Mutations in a two-helix minibinder for hydroxymyristoyl-ACP dehydratase

The target is hydroxymyristoyl-ACP dehydratase from Amycolatopsis sp. WAC 04169, in a sequence that may be one domain of the protein. Enzymes of this family remove water from acyl chains during fatty acid synthesis. The binder is a minibinder of 63 residues, with two helices making nearly all of its contacts.

Target sequence: MTPYATSTPLEVSRIVVSTTPALTDPVFAGHFPGFPLLPGAYLIEFVLRAAVLGRPDAVLAELVDCRLHESVAPGDRLRIELSFSDLFCSAVVTVDGRLTARLRLRYRDGE

Starting design: MTLKEEFNILYEELKGISERLKEALAKGESKEEISKIFDEMSDVILALFKIQLEARKKFPGLF

Structure prediction before any mutation:
């Protein structure tokens, strides 16, 4: 049985990642089965990808809030900062220090 | 109205908002006007994403 770890577990509280989305990225073909890509919303996909680094086994329950502030082009370098607390993840997306979006995610209770 | 029908209505609204944003940027409208359009876009995107999640939970055969 693999759950009997001998090491004290670590928990990720904050992640900062950067990415420059390429036009060849699969996100531009759609990010949910049966639904087309939402105009101006591909940032949500990159935030969700980044969140997997901090919570690889968590299941998204809700997008609590999403605020877009500026347009972002595929050639822009996105800086995504994630803060994890309890069941929540808060995301701040910037390009060259300019705020482009804020998101708040809620994950399922592990129960 | 079905979740898919509601999604399609909101998706068309989002496309219209996106066109308004493009026009406002090209015309050099004020930051205040641009911000209002982004708020409208954010509200519709949030609603669309909630529908996507609910549709997968409630109606797994719908999509």

Every structure and every verdict on binding below was computed; nothing was measured in a laboratory.

The site on the target has three parts. A greasy loop carries F32, F35 and L37. Beside it, the start of a helix offers G40, A41 and I44. A strand then runs from A61 to L68, with L63 facing the binder's nonpolar side chains and R67 adding a positive charge, and it leads into a loop with H69, E70 and S71. In the starting design, the binder's helix 1 covered the greasy loop through F7, Y11 and L14. Helix 2 lay along the strand: F38 packed against L68 to S71, S42 and D43 engaged R67, and I45, L46, F49 and L53 continued past A41 and L63 to L60. Each mutant below was compared with the working design, meaning the best one found up to that point.

1. The first mutant carried S42N, in the middle of helix 2, and the model predicted a large loss of binding. In the working design, S42 packed against the target's R67 and its side chain hydrogen-bonded to the backbone of L68. With N42, the model could not settle on a bound arrangement. Asparagine is also polar, so its larger size may be what this close-fitting spot could not absorb. The starting design remained the working design.

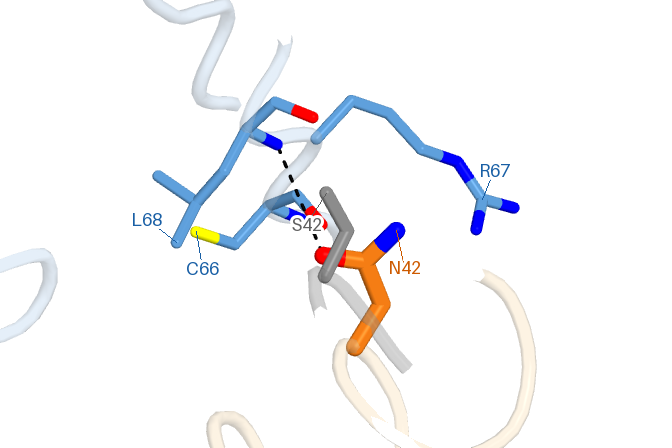
Close-up of S42N, with the old side chain gray, the new one orange and the target's C66, R67 and L68 blue. These views use one predicted model apiece and draw its polar contacts as dashes; the text follows the consensus of the predictions, so the two can differ.

2. I45E, one helical turn from S42's neighbor M41, replaced a greasy side chain with an acidic one, and it was predicted to strengthen binding. I45 had only packed against the target's A41. E45 kept that packing and added a side-chain hydrogen bond to the backbone of A41, while the binder's Y11 lost its contact with P39. The likely benefit is that a polar group now met polar backbone at the start of the target's helix. I45E became part of the working design.

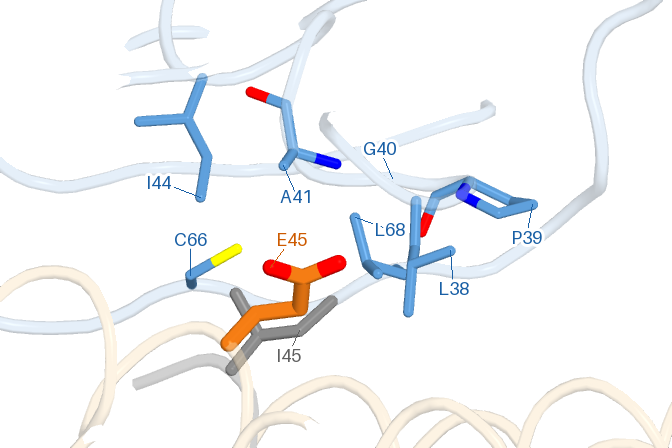
Close-up of I45E, with the target's L38, P39, G40, A41, I44, C66 and L68.

3. The next mutant paired S42I with E45V, making two neighboring polar positions of helix 2 greasy. The predicted loss was large, and no reliable bound pose emerged. Both side chains that had hydrogen-bonded to target backbone, S42 to L68 and E45 to A41, were replaced by ones that cannot do so. That shared loss is a plausible cause, though the mutant cannot say which mutation mattered more. The working design was unchanged.

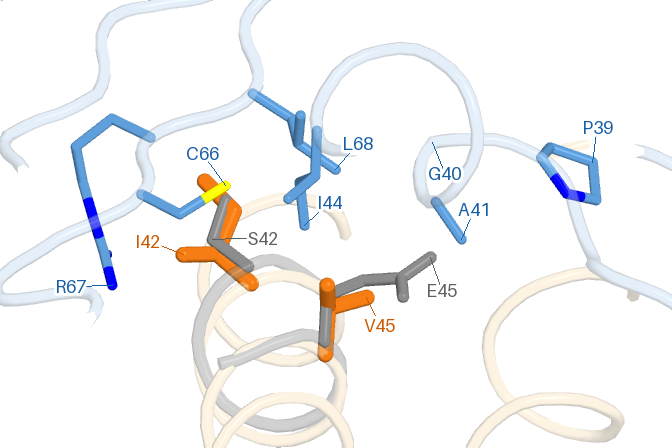
Close-up of E45V and S42I laid onto the earlier design's pose, with the target's P39, G40, A41, I44, C66, R67 and L68.

4. L46Q, on the strand-facing side of helix 2, was combined with F63P at the binder's last residue. Predicted affinity decreased. Q46 still packed against the target's L63 and D65 and even gained hydrogen bonds to the backbone of L63 and V64. P63, however, no longer held the contact that F63 had made with F32, and Y11 let go of P36. Lost greasy packing on the loop may have outweighed the new polar contacts, but the two mutations were not separated. Neither was kept.

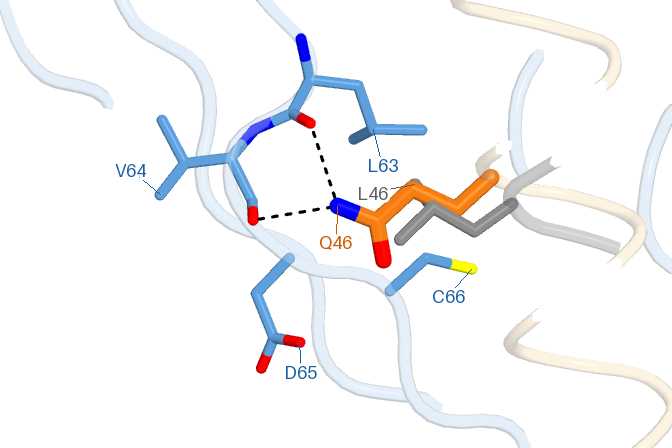
Close-up of L46Q, with the target's L63, V64, D65 and C66.

5. F38I and S42V were made together near the start of the binder's helix 2. By the model, this mutant was far less likely to bind, and its pose was not trustworthy. F38 had spread over the target's L68, H69, E70 and S71, and S42 had held R67 and the backbone of L68. Isoleucine is not aromatic and valine cannot hydrogen-bond through its side chain, so either change could have contributed. The working design still carried I45E alone.

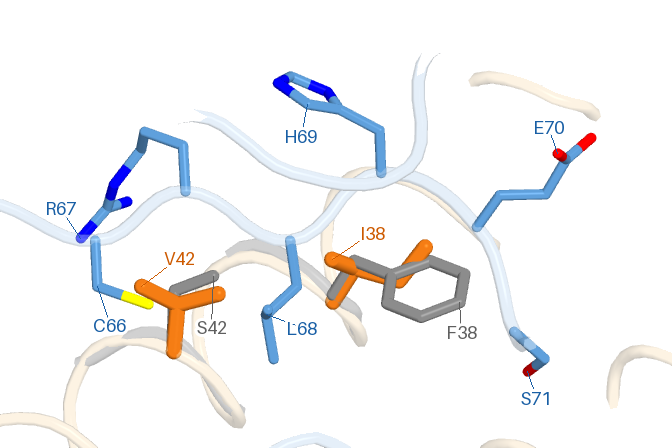
Close-up of F38I and S42V laid onto the earlier design's pose, with the target's C66, R67, L68, H69, E70 and S71.

6. Q52R, toward the end of helix 2, brought a predicted gain. Q52 had only grazed the target's F32, and R52 made no lasting contact in its place. The whole pose shifted instead: the binder's K22 now packed against F35, while F7 lost F35 and Y11 lost P36 and L38. These contacts do not explain the improvement. The mutation joined I45E in the working design.

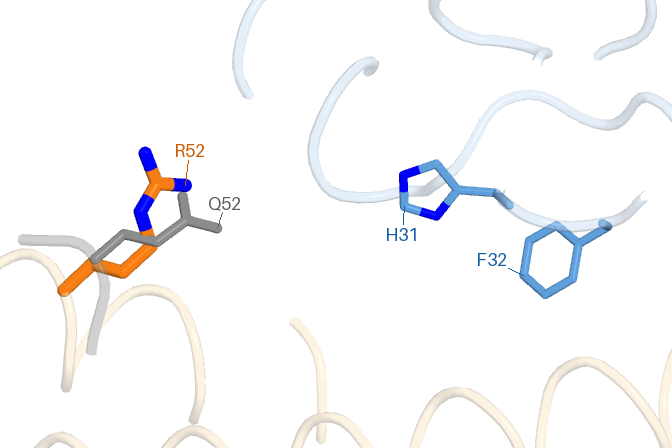
Close-up of Q52R, with the target's H31 and F32.

7. L21V in helix 1 and E45Y in helix 2 were tried as a pair, and together they were predicted to weaken binding severely. V21 made only marginal contact, as L21 had. Y45 touched more of the target than E45 did, reaching A41, I44 and L68 as well as G40, and it kept the hydrogen bond to the backbone of A41 but not the one to G40. The pose moved, F7, Y11 and L14 regained loop contacts, and K22 left F35. Extra packing evidently did not make up for the lost acid, if position 45 was the cause. The working design stood.

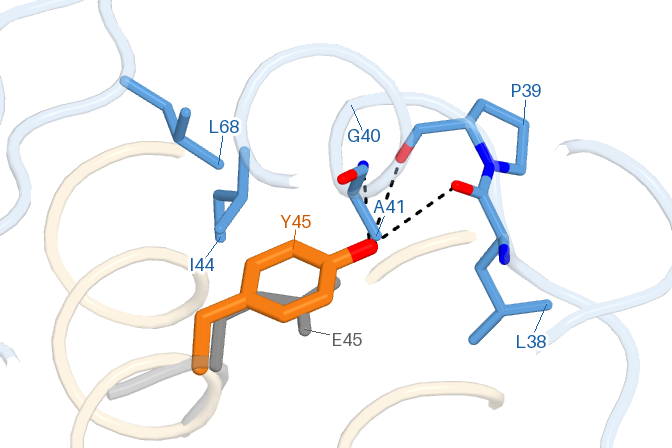
Close-up of E45Y, with the target's L38, P39, G40, A41, I44 and L68.

8. A26M, at the end of helix 1, came with F49V in helix 2, and the complex was predicted to be more stable. A26 had made no steady contact, whereas M26 packed against the target's F35. V49 kept only L63 of the surface F49 had covered, giving up I44, L48 and L60. Nearby, L25 reached L37, and E45 packed against A41 and I44 while losing its hydrogen bond to G40. Longer, greasier cover over the loop is a reasonable explanation, but the pair was not split. Both mutations entered the working design, alongside I45E and Q52R.

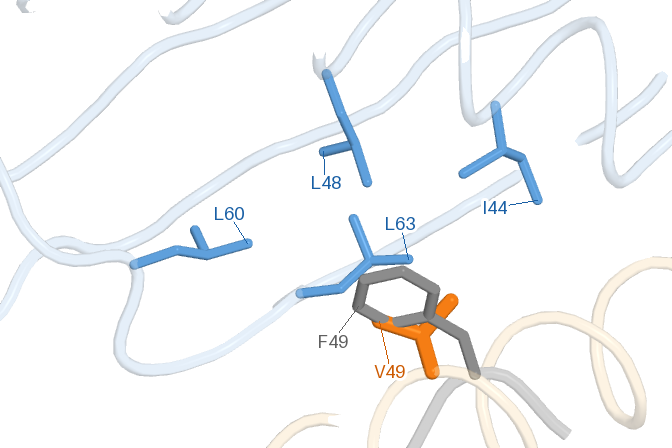
Close-up of F49V, with the target's I44, L48, L60 and L63.

9. E19R reversed a charge on helix 1, and predicted affinity was essentially unchanged. E19 had packed against the target's F32, and R19 did the same. Both side chains are long enough to lie against the phenylalanine, so the sign of the charge seems to matter little here. With no gain to keep, E19 stayed.

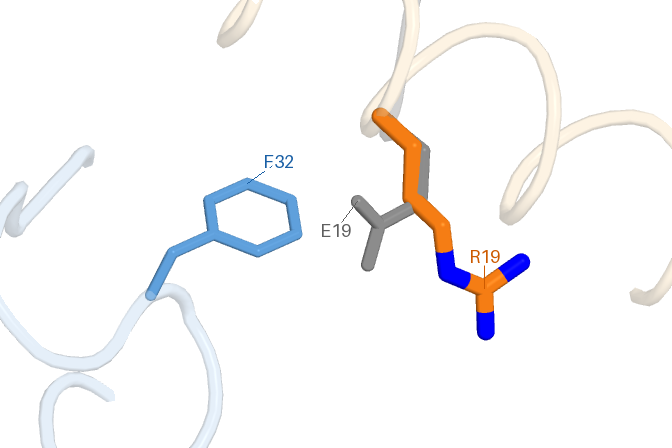
Close-up of E19R, with the target's F32.

10. E19Q was joined by L25F, also on helix 1, and the model predicted a loss. Q19 only brushed F32, where E19 had packed. F25 held L25's contacts with the target's F35 and L37 and added S71. More contact therefore did not mean better predicted binding, and the bulk of phenylalanine may have cost something in the fit. Which mutation did the harm remains open. The working design kept E19 and L25.

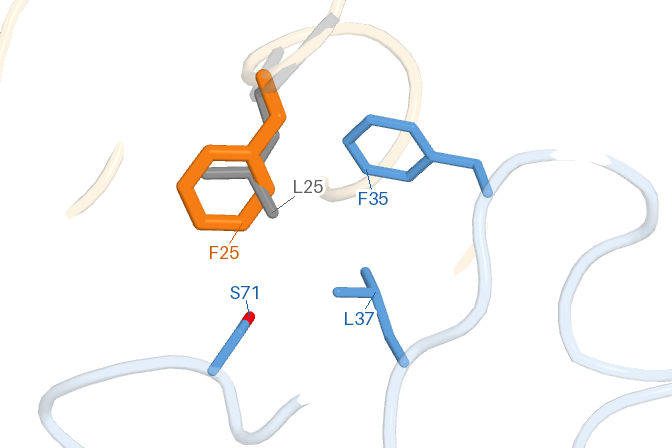
Close-up of L25F, with the target's F35, L37 and S71.

11. S18E, next to E19, left predicted binding about where it was. S18 had packed against F32. E18 turned to the neighboring H31 instead, packing against it and forming a hydrogen bond. One modest contact seems to have been exchanged for another of similar worth. S18 was retained.

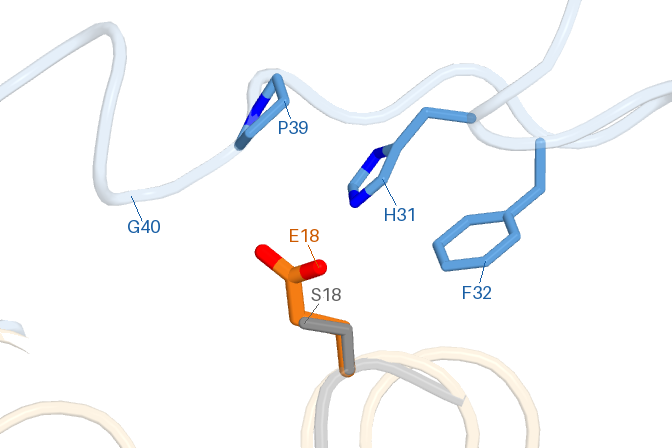
Close-up of S18E, with the target's H31, F32, P39 and G40.

12. E45M put a long, greasy side chain at position 45, and a large loss was predicted. M45 packed against the target's F35, A41 and I44, but the hydrogen bond from E45 to the backbone of A41 was gone, as was packing on G40. The pose also shifted, pulling E19 and K22 off F32 and L25 off F35. The loss of a charged, hydrogen-bonding group is the simplest explanation. E45 was kept.

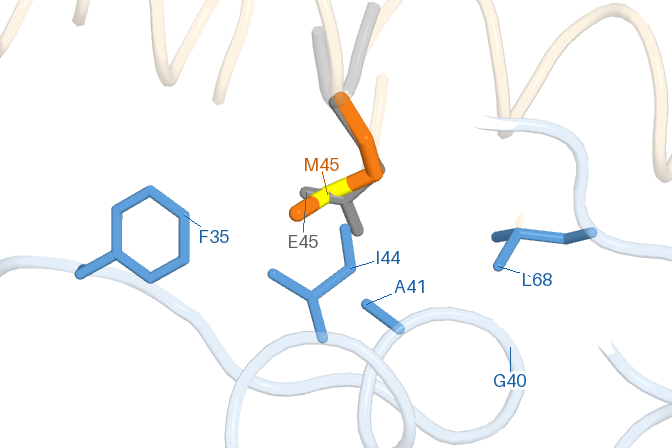
Close-up of E45M, with the target's F35, G40, A41, I44 and L68.

13. K22F placed an aromatic ring on helix 1 opposite the greasy loop, and it was predicted to destabilize the complex strongly. F22 packed against the same target residues as K22, F32 and F35, and the only contact lost was that of E19 with F32. So small a change does not account for so large a drop. The working design retained K22.

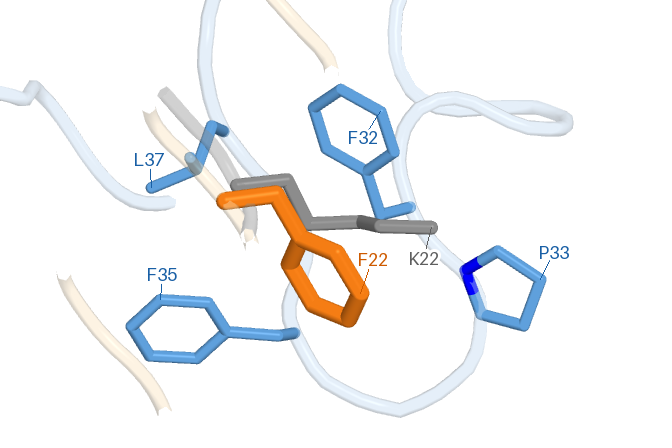
Close-up of K22F, with the target's F32, P33, F35 and L37.

14. D39Q removed a negative charge near the start of helix 2, and predicted affinity fell sharply. D39 had formed a salt bridge with the target's R67. Glutamine is polar but uncharged, so it cannot replace that attraction, and the model found no dependable pose. D39 stayed in place.

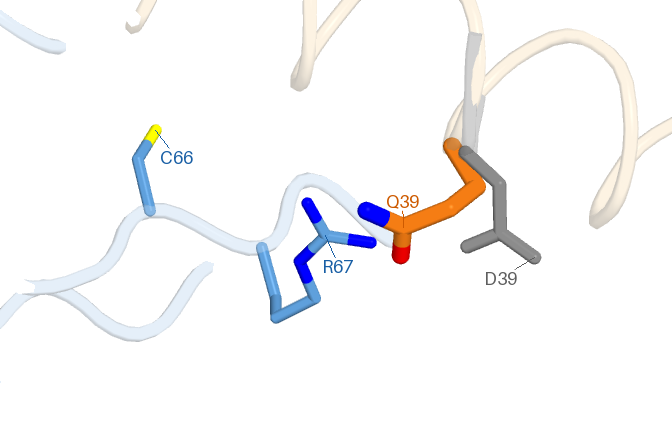
Close-up of D39Q laid onto the earlier design's pose, with the target's C66 and R67.

15. F38V tested position 38 by itself, and the model again expected much weaker binding, without a credible pose. F38 had covered the target's L68, H69, E70 and S71. Valine is smaller and lacks the aromatic ring, so it probably leaves much of that surface bare. F38 was kept.

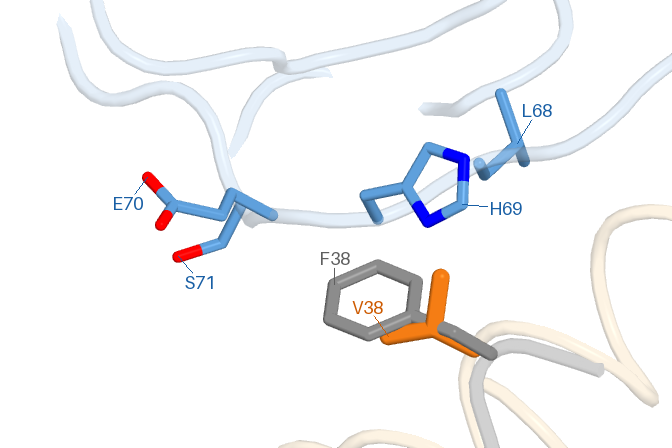
Close-up of F38V laid onto the earlier design's pose, with the target's L68, H69, E70 and S71.

16. S42P returned to the serine that met R67 and the backbone of L68, and a severe loss was predicted, with no stable placement on the target. Proline's side chain cannot hydrogen-bond, and proline also tends to disrupt the middle of a helix. Either effect could be responsible. The working design kept S42.

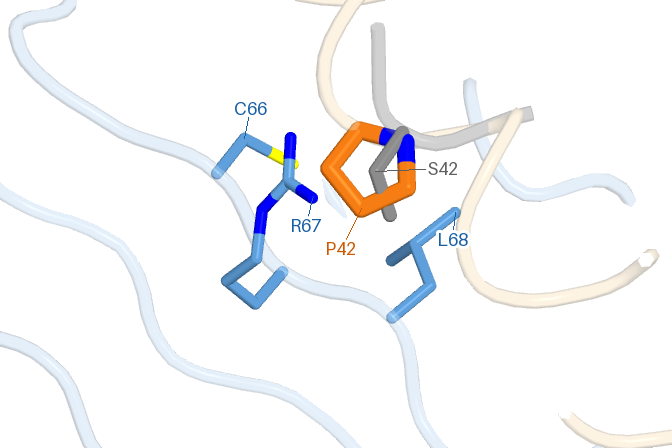
Close-up of S42P laid onto the earlier design's pose, with the target's C66, R67 and L68.

The best design overall was therefore the one carrying A26M, I45E, F49V and Q52R, and its predicted gain over the starting design was large.

Final design: MTLKEEFNILYEELKGISERLKEALMKGESKEEISKIFDEMSDVELALVKIRLEARKKFPGLF

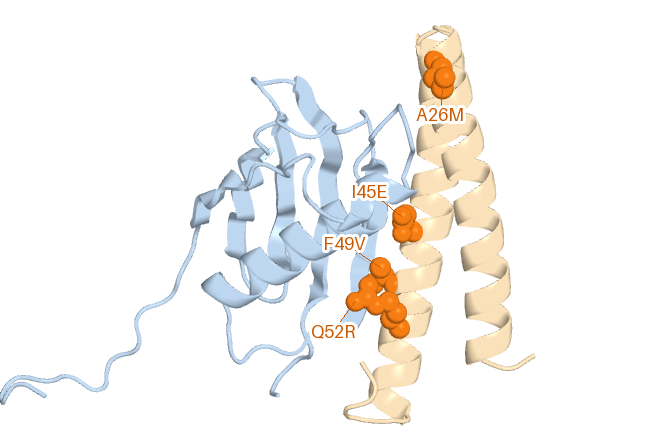
The whole final complex, with the target pale blue, the binder pale orange and the side chains that differ from the start shown as orange spheres.

What this target wants from a binder, as far as the predictions go, is a helix 2 that matches the strand closely and a helix 1 that covers the greasy loop. Position 38 favors a large aromatic side chain over L68 to S71; valine alone failed there, and isoleucine failed in company. Position 39 favors an acid facing R67, and D43 makes a salt bridge to the same arginine, though it was never varied. Position 42 favors serine, small and able to hydrogen-bond: asparagine and proline each failed alone, and isoleucine and valine failed alongside other mutations.

Position 45 favors glutamate at the start of the target's helix. It was predicted to beat isoleucine, and methionine did badly alone, as did valine and tyrosine in pairs. Leucine at 46 suits L63 and D65, but the evidence against glutamine is shared with a second mutation. Arginine at 52 helped, and in the final model it forms a salt bridge with the target's own E45, a contact absent when the mutation was first made.

On helix 1, lysine at 22 is strongly preferred to phenylalanine, for reasons the contacts do not show. Positions 18 and 19 are more forgiving, although glutamine at 19 was tried only with L25F. Methionine at 26 and valine at 49 are favored as a pair, with their separate shares unknown.

The predictions advise against trading hydrogen-bonding or charged side chains for greasy ones at 42 and 45, against neutralizing the acid at 39, and against judging a mutation by how much surface it touches.